# Designing a minibinder against aspartate 1-decarboxylase

The target is bacterial aspartate 1-decarboxylase.

Target sequence: MKIEMMYSKIHRATVTGADLEYEGSVSIDTALLKKAKMHLNQKIDIVNCNNGARFSTYIIAGKKGEVCLNGAAARLVQKGDKVILITYASVDLKDADKHEPIVLFVDEKNQIAEVKKQEKRATKTKY

Starting binder sequence: GSEEERRLDREFDRALEEWERASDRYHAVRKEERRQGRGGNTPEYRRERREYYREYERLRQAQSRLFEYENQ

Predicted complex (target, then binder):
Amino acid sequence: MKIEMMYSKIHRATVTGADLEYEGSVSIDTALLKKAKMHLNQKIDIVNCNNGARFSTYIIAGKKGEVCLNGAAARLVQKGDKVILITYASVDLKDADKHEPIVLFVDEKNQIAEVKKQEKRATKTKY
Amino acid sequence: GSEEERRLDREFDRALEEWERASDRYHAVRKEERRQGRGGNTPEYRRERREYYREYERLRQAQSRLFEYENQ
Repeated sequence: MKIEMMYSKIHRATVTGADLEYEGSVSIDTALLKKAKMHLNQKIDIVNCNNGARFSTYIIAGKKGEVCLNGAAARLVQKGDKVILITYASVDLKDADKHEPIVLFVDEKNQIAEVKKQEKRATKTKY
Repeated sequence: GSEEERRLDREFDRALEEWERASDRYHAVRKEERRQGRGGNTPEYRRERREYYREYERLRQAQSRLFEYENQ
């Protein structure tokens, strides 16, 4: 029996753009995706901390520091908004207590903050 | 880590650089066609869009190989 568990989260990333002319997706700094273990084309949930919207889309590649909402999702954000970017995994129920999600906190440039202990935040941080 | 992880990491970095260049060209053509009021279906637009998606797929594959190795 499997249940859905939070797999990876990028906490309070800053929206850098909104583009109605692209297909629905989110462009995320591809180097950041490597640290977050987020796959290109993976389904992702997005929570907007500024307006409370919650929606799903899929990940495409982005340049350094980029978090850009494309397509209809662009109507749910403004540049400068803070968002939580969340992926899930299907985990065997017997393994649920051992599951440790990846949690990253980022700075205003969407880079992992240097002032915090990144290993602790990646393994045990809430949200 | 291992020599294989370093090789896959370099492949990822190289694919990312190639995709970034293709992305810059594609974005530039899209911006120019919007400025000139064109519908985004010129030969240059189609060529750059094709190159963008080719490099995107190469980047996706490099990421997949790296993540699969790291998940062993």

All structures and outcomes here are computed, and every statement about binding rests on a prediction rather than a measurement.

## The surface around target L40 and A61

Candidate 1 carries E20→Q/S23→G/D24→A/L59→I. In the binder's first helix, E20 and S23 graze target K63, and D24 forms a salt bridge with it. In the second helix, L59 rests on target T30 and L40. Predicted binding is far weaker, and the model cannot place the binder reliably. Removing a charge pair and putting a flexible glycine into a helix could both contribute.

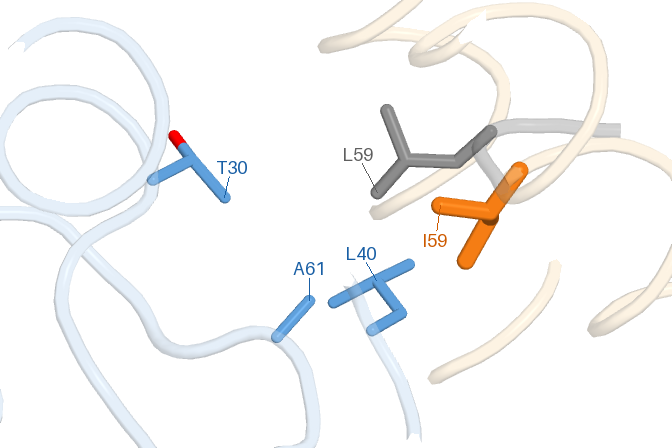
L59→I near target T30, L40 and A61, with the old side chain gray, the new one orange and target residues blue. The close-ups each come from a single predicted structure, whose polar contacts are dashed; the text follows the consensus of the predictions, so the two can differ.

Candidate 2, Y56→N/L59→M, alters neighboring turns of helix 2. Besides the leucine, it replaces binder Y56, which covers target L40, N41, I60 and A61 and hydrogen-bonds to N41. It scores far below the parent sequence, with no dependable binding geometry. Asparagine is probably too small and polar to cover this largely nonpolar patch, although the methionine may share the blame.

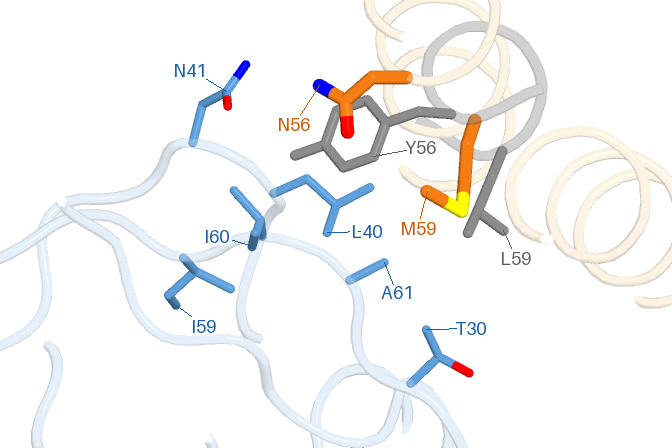
Y56→N/L59→M beside target T30, L40, N41, I60 and A61.

Candidate 3, G40→Y/Y56→H, changes the same tyrosine along with a binder loop glycine that has no lasting target contact. Predicted binding is stronger, and this becomes the parent sequence. H56 still covers target L40, I60 and A61, but hydrogen-bonds to the A61 backbone instead of N41. Binder Y40 hydrogen-bonds to target E21, while binder R30 and R49 gain salt bridges to target D19 and E23. Engaging this acidic loop plausibly outweighs the contacts that binder F12 and D13 lose around target K34.

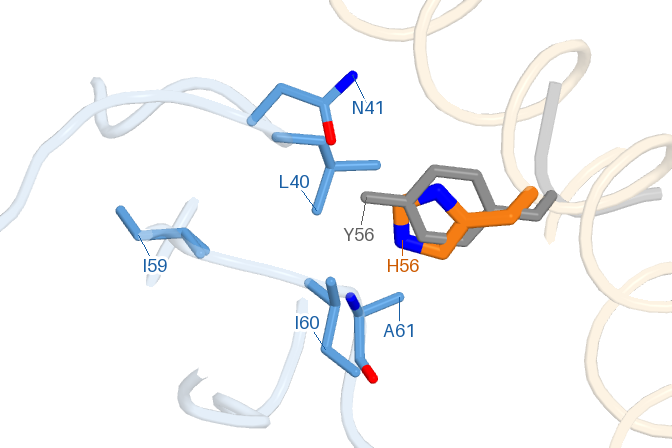
Y56→H among target L40, N41, I60 and A61.

In candidate 4, R30→N/H56→W, the new histidine is replaced together with binder R30, which pairs with target D19, bonds to the E21 backbone and lies against Y22. The result is a large predicted loss, and the binder's position becomes uncertain. Asparagine lacks arginine's reach and charge, and tryptophan may be too bulky for the histidine's site.

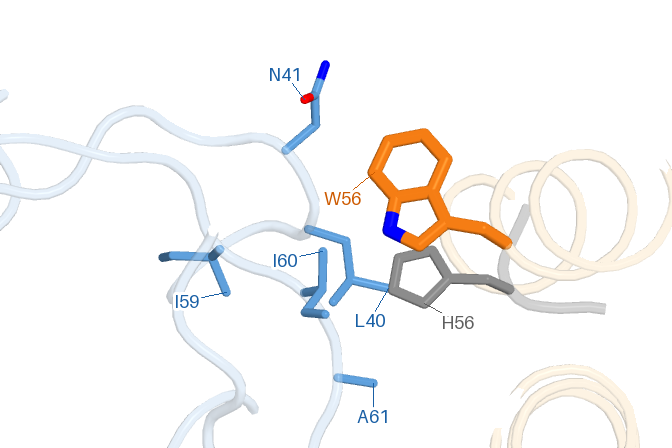
H56→W against target L40, N41, I60 and A61.

Candidate 5 introduces R49→G/L59→D into helix 2, where R49 pairs with target E23 and L59 touches target L40. This is predicted to impair binding severely, and no trustworthy complex emerges. Burying a carboxylate against a leucine is likely to be costly, and glycine both removes a salt bridge and may loosen the helix.

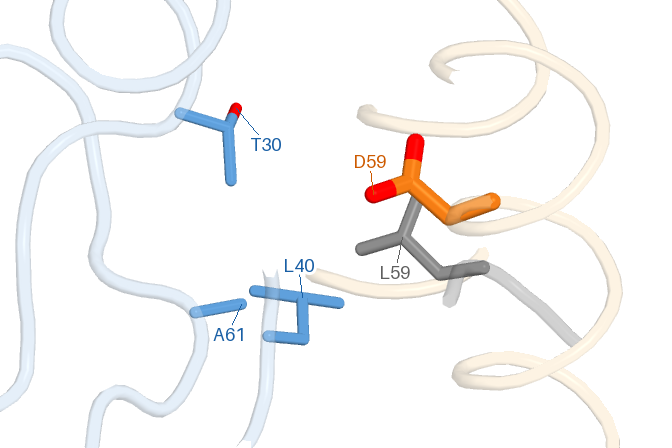
L59→D near target T30, L40 and A61.

## The flanks at target E21–E23 and K34–H39

Candidate 6 combines L16→W/E20→R/Y53→W/L59→I. Binder L16 sits on target T30, E20 brushes K63, Y53 hydrogen-bonds to E23, and L59 meets L40. It scores below the parent sequence. Yet W16 adds a hydrogen bond to target T30, W53 keeps the bond to E23 while reaching I60, and I59 still touches L40. The contacts do not explain the loss.

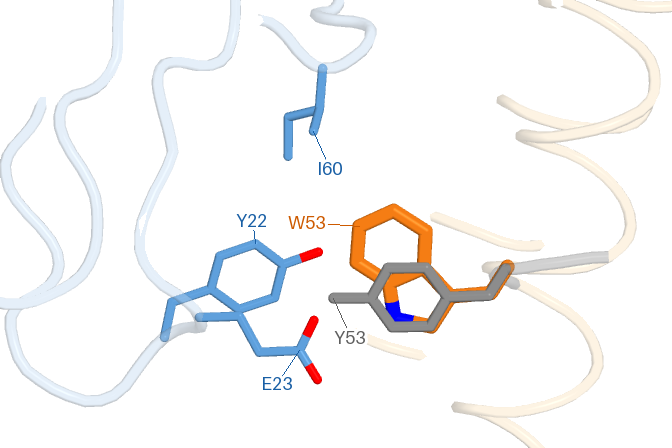
Y53→W beside target Y22, E23 and I60.

Candidate 7, Y40→R/F67→N, changes both flanks. Binder Y40 bonds to target E21, and F67, late in helix 2, lies across target K34, K37, M38 and H39. Predicted binding is weaker. R40 bonds to the backbone of target E21, N67 retains only a hydrogen bond to H39, and binder R30 loses its salt bridge to D19. One polar contact seems a poor exchange for a ring's broad packing.

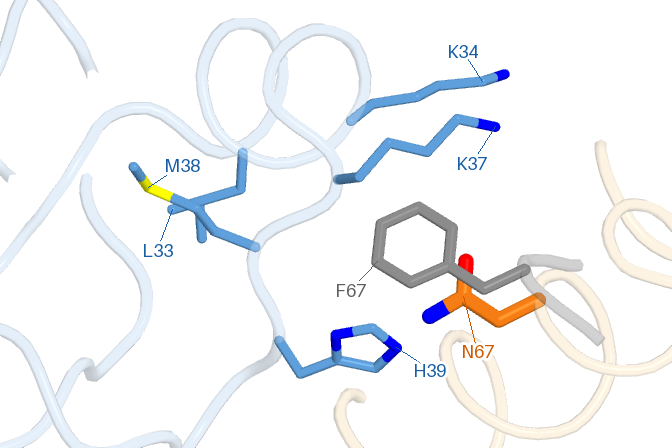
F67→N among target L33, K34, K37, M38 and H39.

Candidate 8 makes the substitutions F12→Y/E70→Q. Binder F12, in helix 1, makes only slight contact with target T30, while E70, near the end of helix 2, forms a salt bridge with target K37. A predicted gain follows, and both substitutions are carried forward. Y12 settles against target K34, whereas Q70 only skims K37, and binder L66 and F67 each give up some packing. The tyrosine may suit the lysine's long aliphatic stem, though the pair cannot be separated. The salt bridge to K37 appears dispensable.

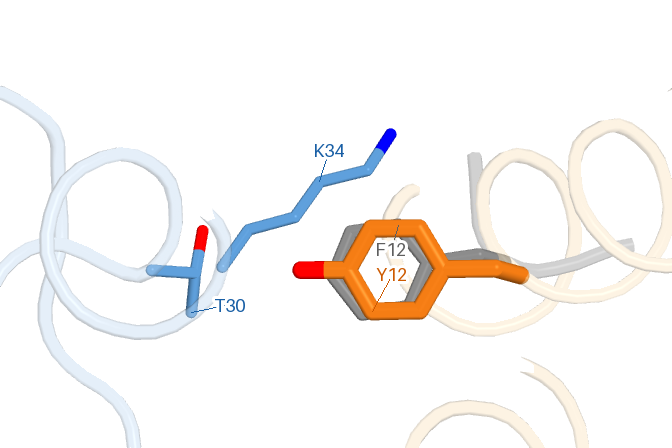
F12→Y next to target T30 and K34.

Candidate 9 is Y40→E/R49→M/R60→K/F67→Y. Binder Y40 and R49 hold target E21 and E23, R60 lies on target L40 and N41, and F67 covers K34, K37 and H39. The candidate falls far below the parent sequence in score. K60 preserves the packing and Y67 adds hydrogen bonds to the target backbone, but E40 and M49 lose touch with the target. The acidic loop has lost two partners and gained a nearby negative charge, which may account for the drop.

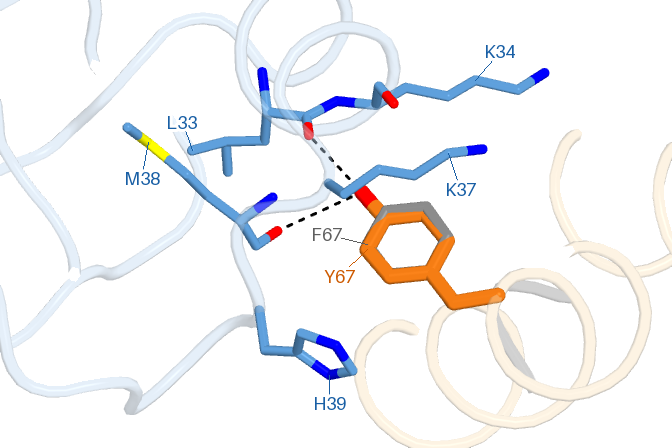
F67→Y among target L33, K34, K37, M38 and H39.

## Around target Y22 and E21

Candidate 10 carries L16→V/H27→W/Q36→K/Q63→G. Binder L16 contacts target T30, H27 grazes Y22, and Q36 has no steady partner. Binder Q63, in helix 2, touches target H39 and hydrogen-bonds to the backbone of M38 and L40. The set is predicted to improve binding and becomes the parent sequence.

V16 keeps the contact with target T30 and W27 packs against Y22, while K36 and G63 engage nothing. Elsewhere, binder Y12 bonds to the target T30 backbone, D13 regains K34, and Y53 bonds to Y22, although the salt bridges to target D19 disappear. A larger ring against Y22 may help, as may a closer fit around smaller side chains, but no single substitution can be credited.

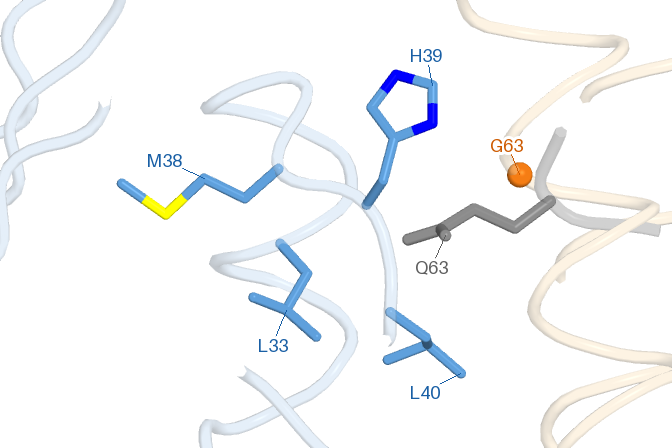
Q63→G opposite target L33, M38, H39 and L40.

Candidate 11, R34→K/E51→P, replaces binder R34, which pairs with target E21 from helix 1, and binder E51, which has no regular target contact. Predicted binding is essentially unchanged, so the parent sequence stays. The lysine keeps the salt bridge, suggesting that either positive side chain serves. Proline usually disrupts helices, so its apparent tolerance deserves caution.

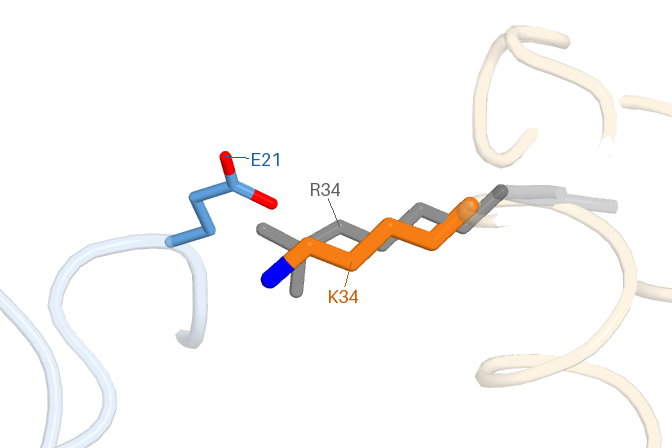
Binder R34→K facing target E21.

## The binder's C-terminus and target K37

Candidate 12 combines D13→E/L59→N/Q70→E/N71→W. Binder D13 pairs with target K34, L59 rests on L40, Q70 lies against K37, and N71 hydrogen-bonds to Y7 and K37. The predicted loss is large, and the model finds no convincing arrangement. Glutamate at position 70 was compatible with earlier complexes, so a polar residue against target L40 or the bulky tryptophan is a likelier cause.

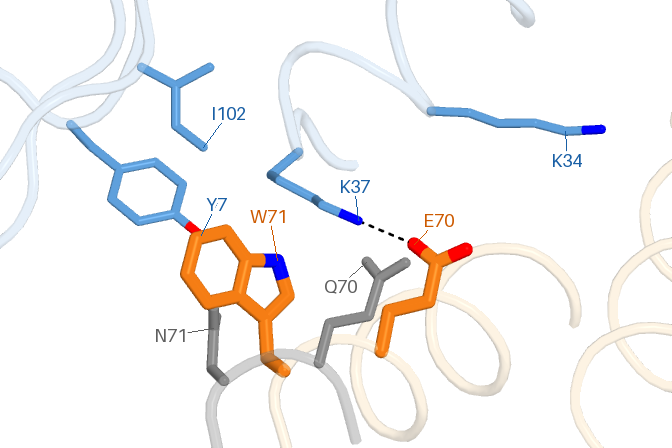
Q70→E/N71→W near target Y7, K34, K37 and I102.

Candidate 13, W19→T/H56→F/F67→Y/N71→S, changes three rings and that same asparagine. Binder W19, in helix 1, spans target A61, G62 and K63, H56 bonds to the A61 backbone, and F67 covers the K34–H39 patch. Predicted binding is much weaker, with the docking left unresolved. Threonine cannot match tryptophan's surface, and phenylalanine cannot make histidine's hydrogen bond, so two adjacent supports may fail together.

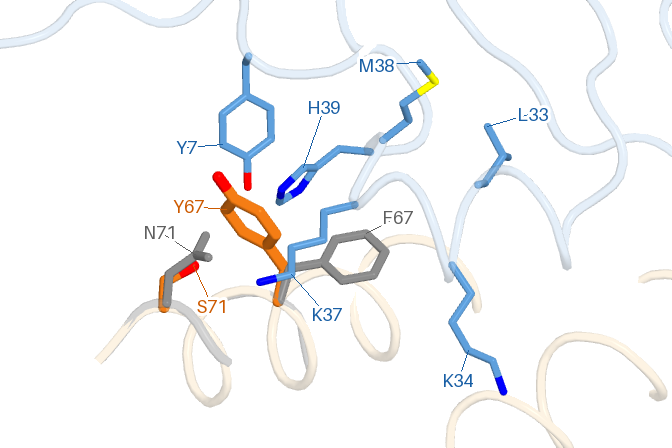
F67→Y/N71→S laid onto the parent sequence's pose, near target Y7, K34, K37, M38 and H39.

In candidate 14, Y53→K/R60→I/F67→E/N71→E, every substitution falls in helix 2. Binder Y53 bonds to target Y22 and E23, R60 touches L40, and F67 and N71 flank K37. It scores far below the parent sequence. K53 pairs with target E23 and I60 still meets L40, but E67 holds only H39 and E71 makes no stable contact. Binder Y12 and V16 also let go of target T30. Nearby lysines apparently do not make glutamate a good replacement for the ring.

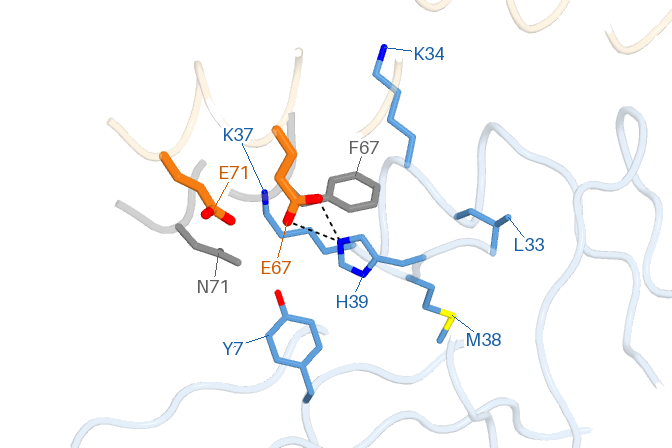
F67→E/N71→E near target Y7, K34, K37, M38 and H39.

Candidate 15, S64→A/N71→A, trims binder S64, which brushes target H39, and N71, with its bonds to Y7 and K37. Its score is about level with that of the parent sequence, which is retained. A64 still brushes H39, while A71 loses both bonds. These peripheral hydrogen bonds evidently add little, so their loss is unlikely to explain the preceding three results.

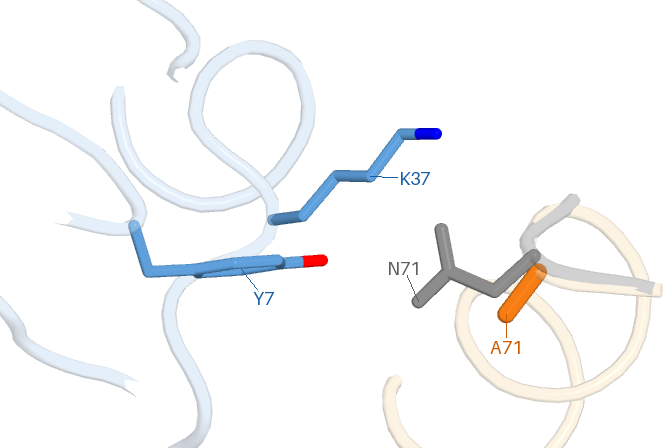
N71→A opposite target Y7 and K37.

## Both helices beside target K34

Candidate 16 is Y12→E/D24→E/H56→F/F67→T. Binder Y12 bonds to the target T30 backbone and shares K34 with F67, D24 pairs with K63, and H56 bonds to A61. These changes are predicted to impair binding greatly and leave no reliable pose. Both rings beside target K34 are gone, along with the histidine's hydrogen bond, so several causes are plausible.

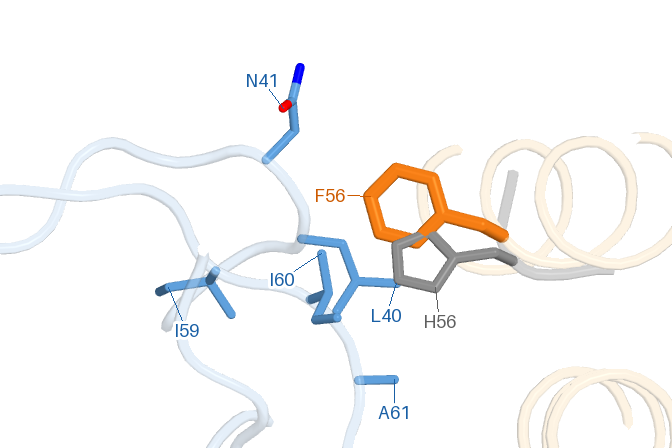
H56→F against target L40, N41, I60 and A61.

Candidate 17 introduces D9→W/Y12→R/Y26→I/F67→L. Binder D9 forms a salt bridge with target K34, Y12 and F67 lie against that lysine, and Y26 packs against target Y22. A large predicted loss results, and the binder's placement is again unclear. Removing an acid and adding arginine probably makes the approach to K34 unfavorable, while leucine and isoleucine lack the flat faces of the rings they replace.

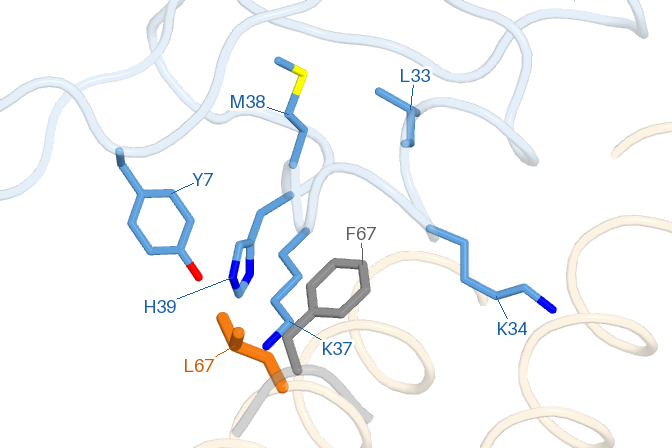
F67→L laid onto the parent sequence's pose, near target Y7, K34, K37, M38 and H39.

Candidate 18, R34→L/F67→D, replaces the binder arginine paired with target E21 and the ring spanning K34–H39. Predicted binding is far weaker. D67 forms a salt bridge to target K37 and a hydrogen bond to H39, but no longer covers K34 or M38. At the other flank, binder L34 and Y40 both lose target E21. The new charge pair seemingly cannot repay losses at both ends.

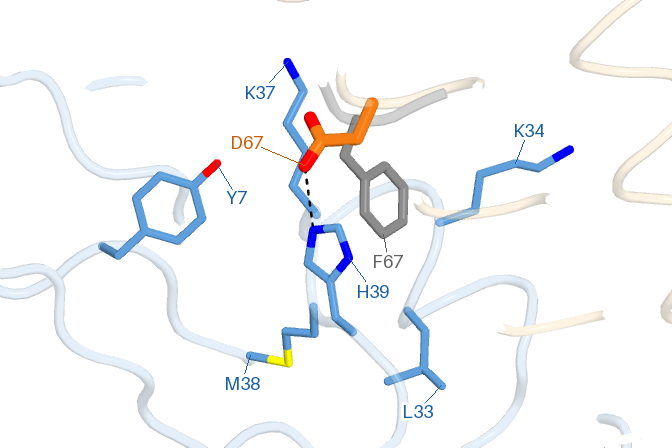
F67→D among target Y7, K34, K37, M38 and H39.

Candidate 19, Y12→M/Y26→M, exchanges the helix 1 tyrosines that contact target T30 and K34 at one end and Y22 at the other. It scores far below the parent sequence. M12 still touches K34 but cannot keep the backbone bond to T30, and M26 hardly reaches Y22. Binder R30 and Y53 also lose Y22. Flexible nonpolar chains appear to be inadequate substitutes for these rings, though their separate effects are unknown.

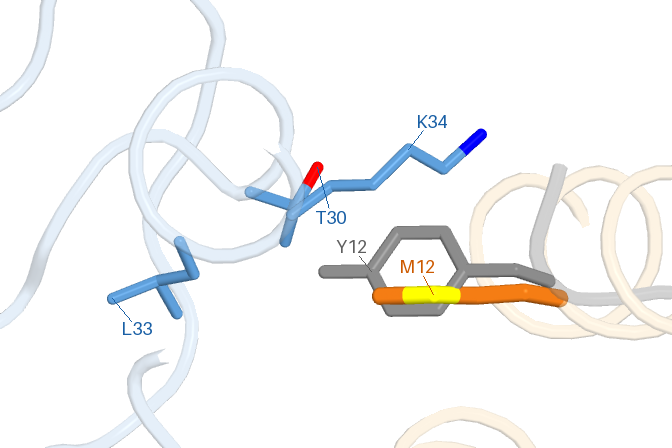
Y12→M beside target T30, L33 and K34.

## What this target wants from a binder

The best design is candidate 10, which retains the substitutions of candidates 3 and 8. It has a confidently modelled interface and far stronger predicted binding than the starting binder.

Final binder sequence: GSEEERRLDREYDRAVEEWERASDRYWAVRKEERRKGRGYNTPEYRRERREYYREHERLRQAGSRLFEYQNQ

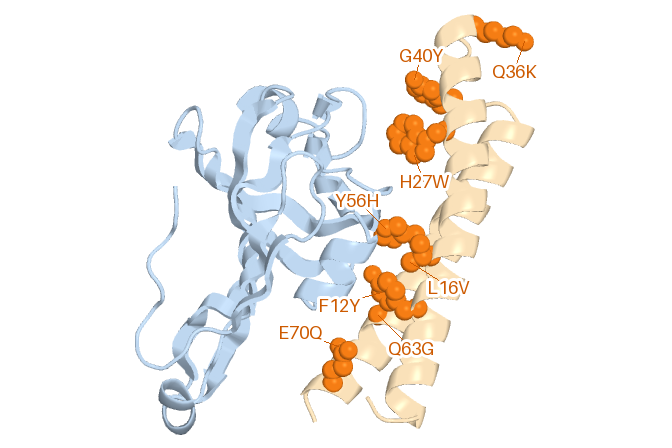
The final complex, with the target pale blue, the binder pale orange and side chains that differ from the start shown as orange spheres.

At the center, the predictions favor binder L59 against target L40, W19 over target A61–K63, and a compact, hydrogen-bonding histidine at binder position 56. Every candidate that replaces L59 or H56 scores lower, although always with other substitutions present.

Around target K34, they favor aromatic rings at binder positions 12 and 67, best seen as tyrosine and phenylalanine, with acidic D9 and D13 supplying salt bridges. Binder D24 similarly complements target K63. At the target's E21–E23 loop, the favored arrangement surrounds Y22 with binder Y26, W27 and R30, and offers the glutamates a positive charge at position 34 and hydrogen bonds from Y40 and Y53.

The polar contacts of binder positions 63, 70 and 71 appear expendable. The predictions argue against polar residues at position 59, negative charge facing the acidic loop, and above all trading broad aromatic packing for an isolated hydrogen bond or salt bridge.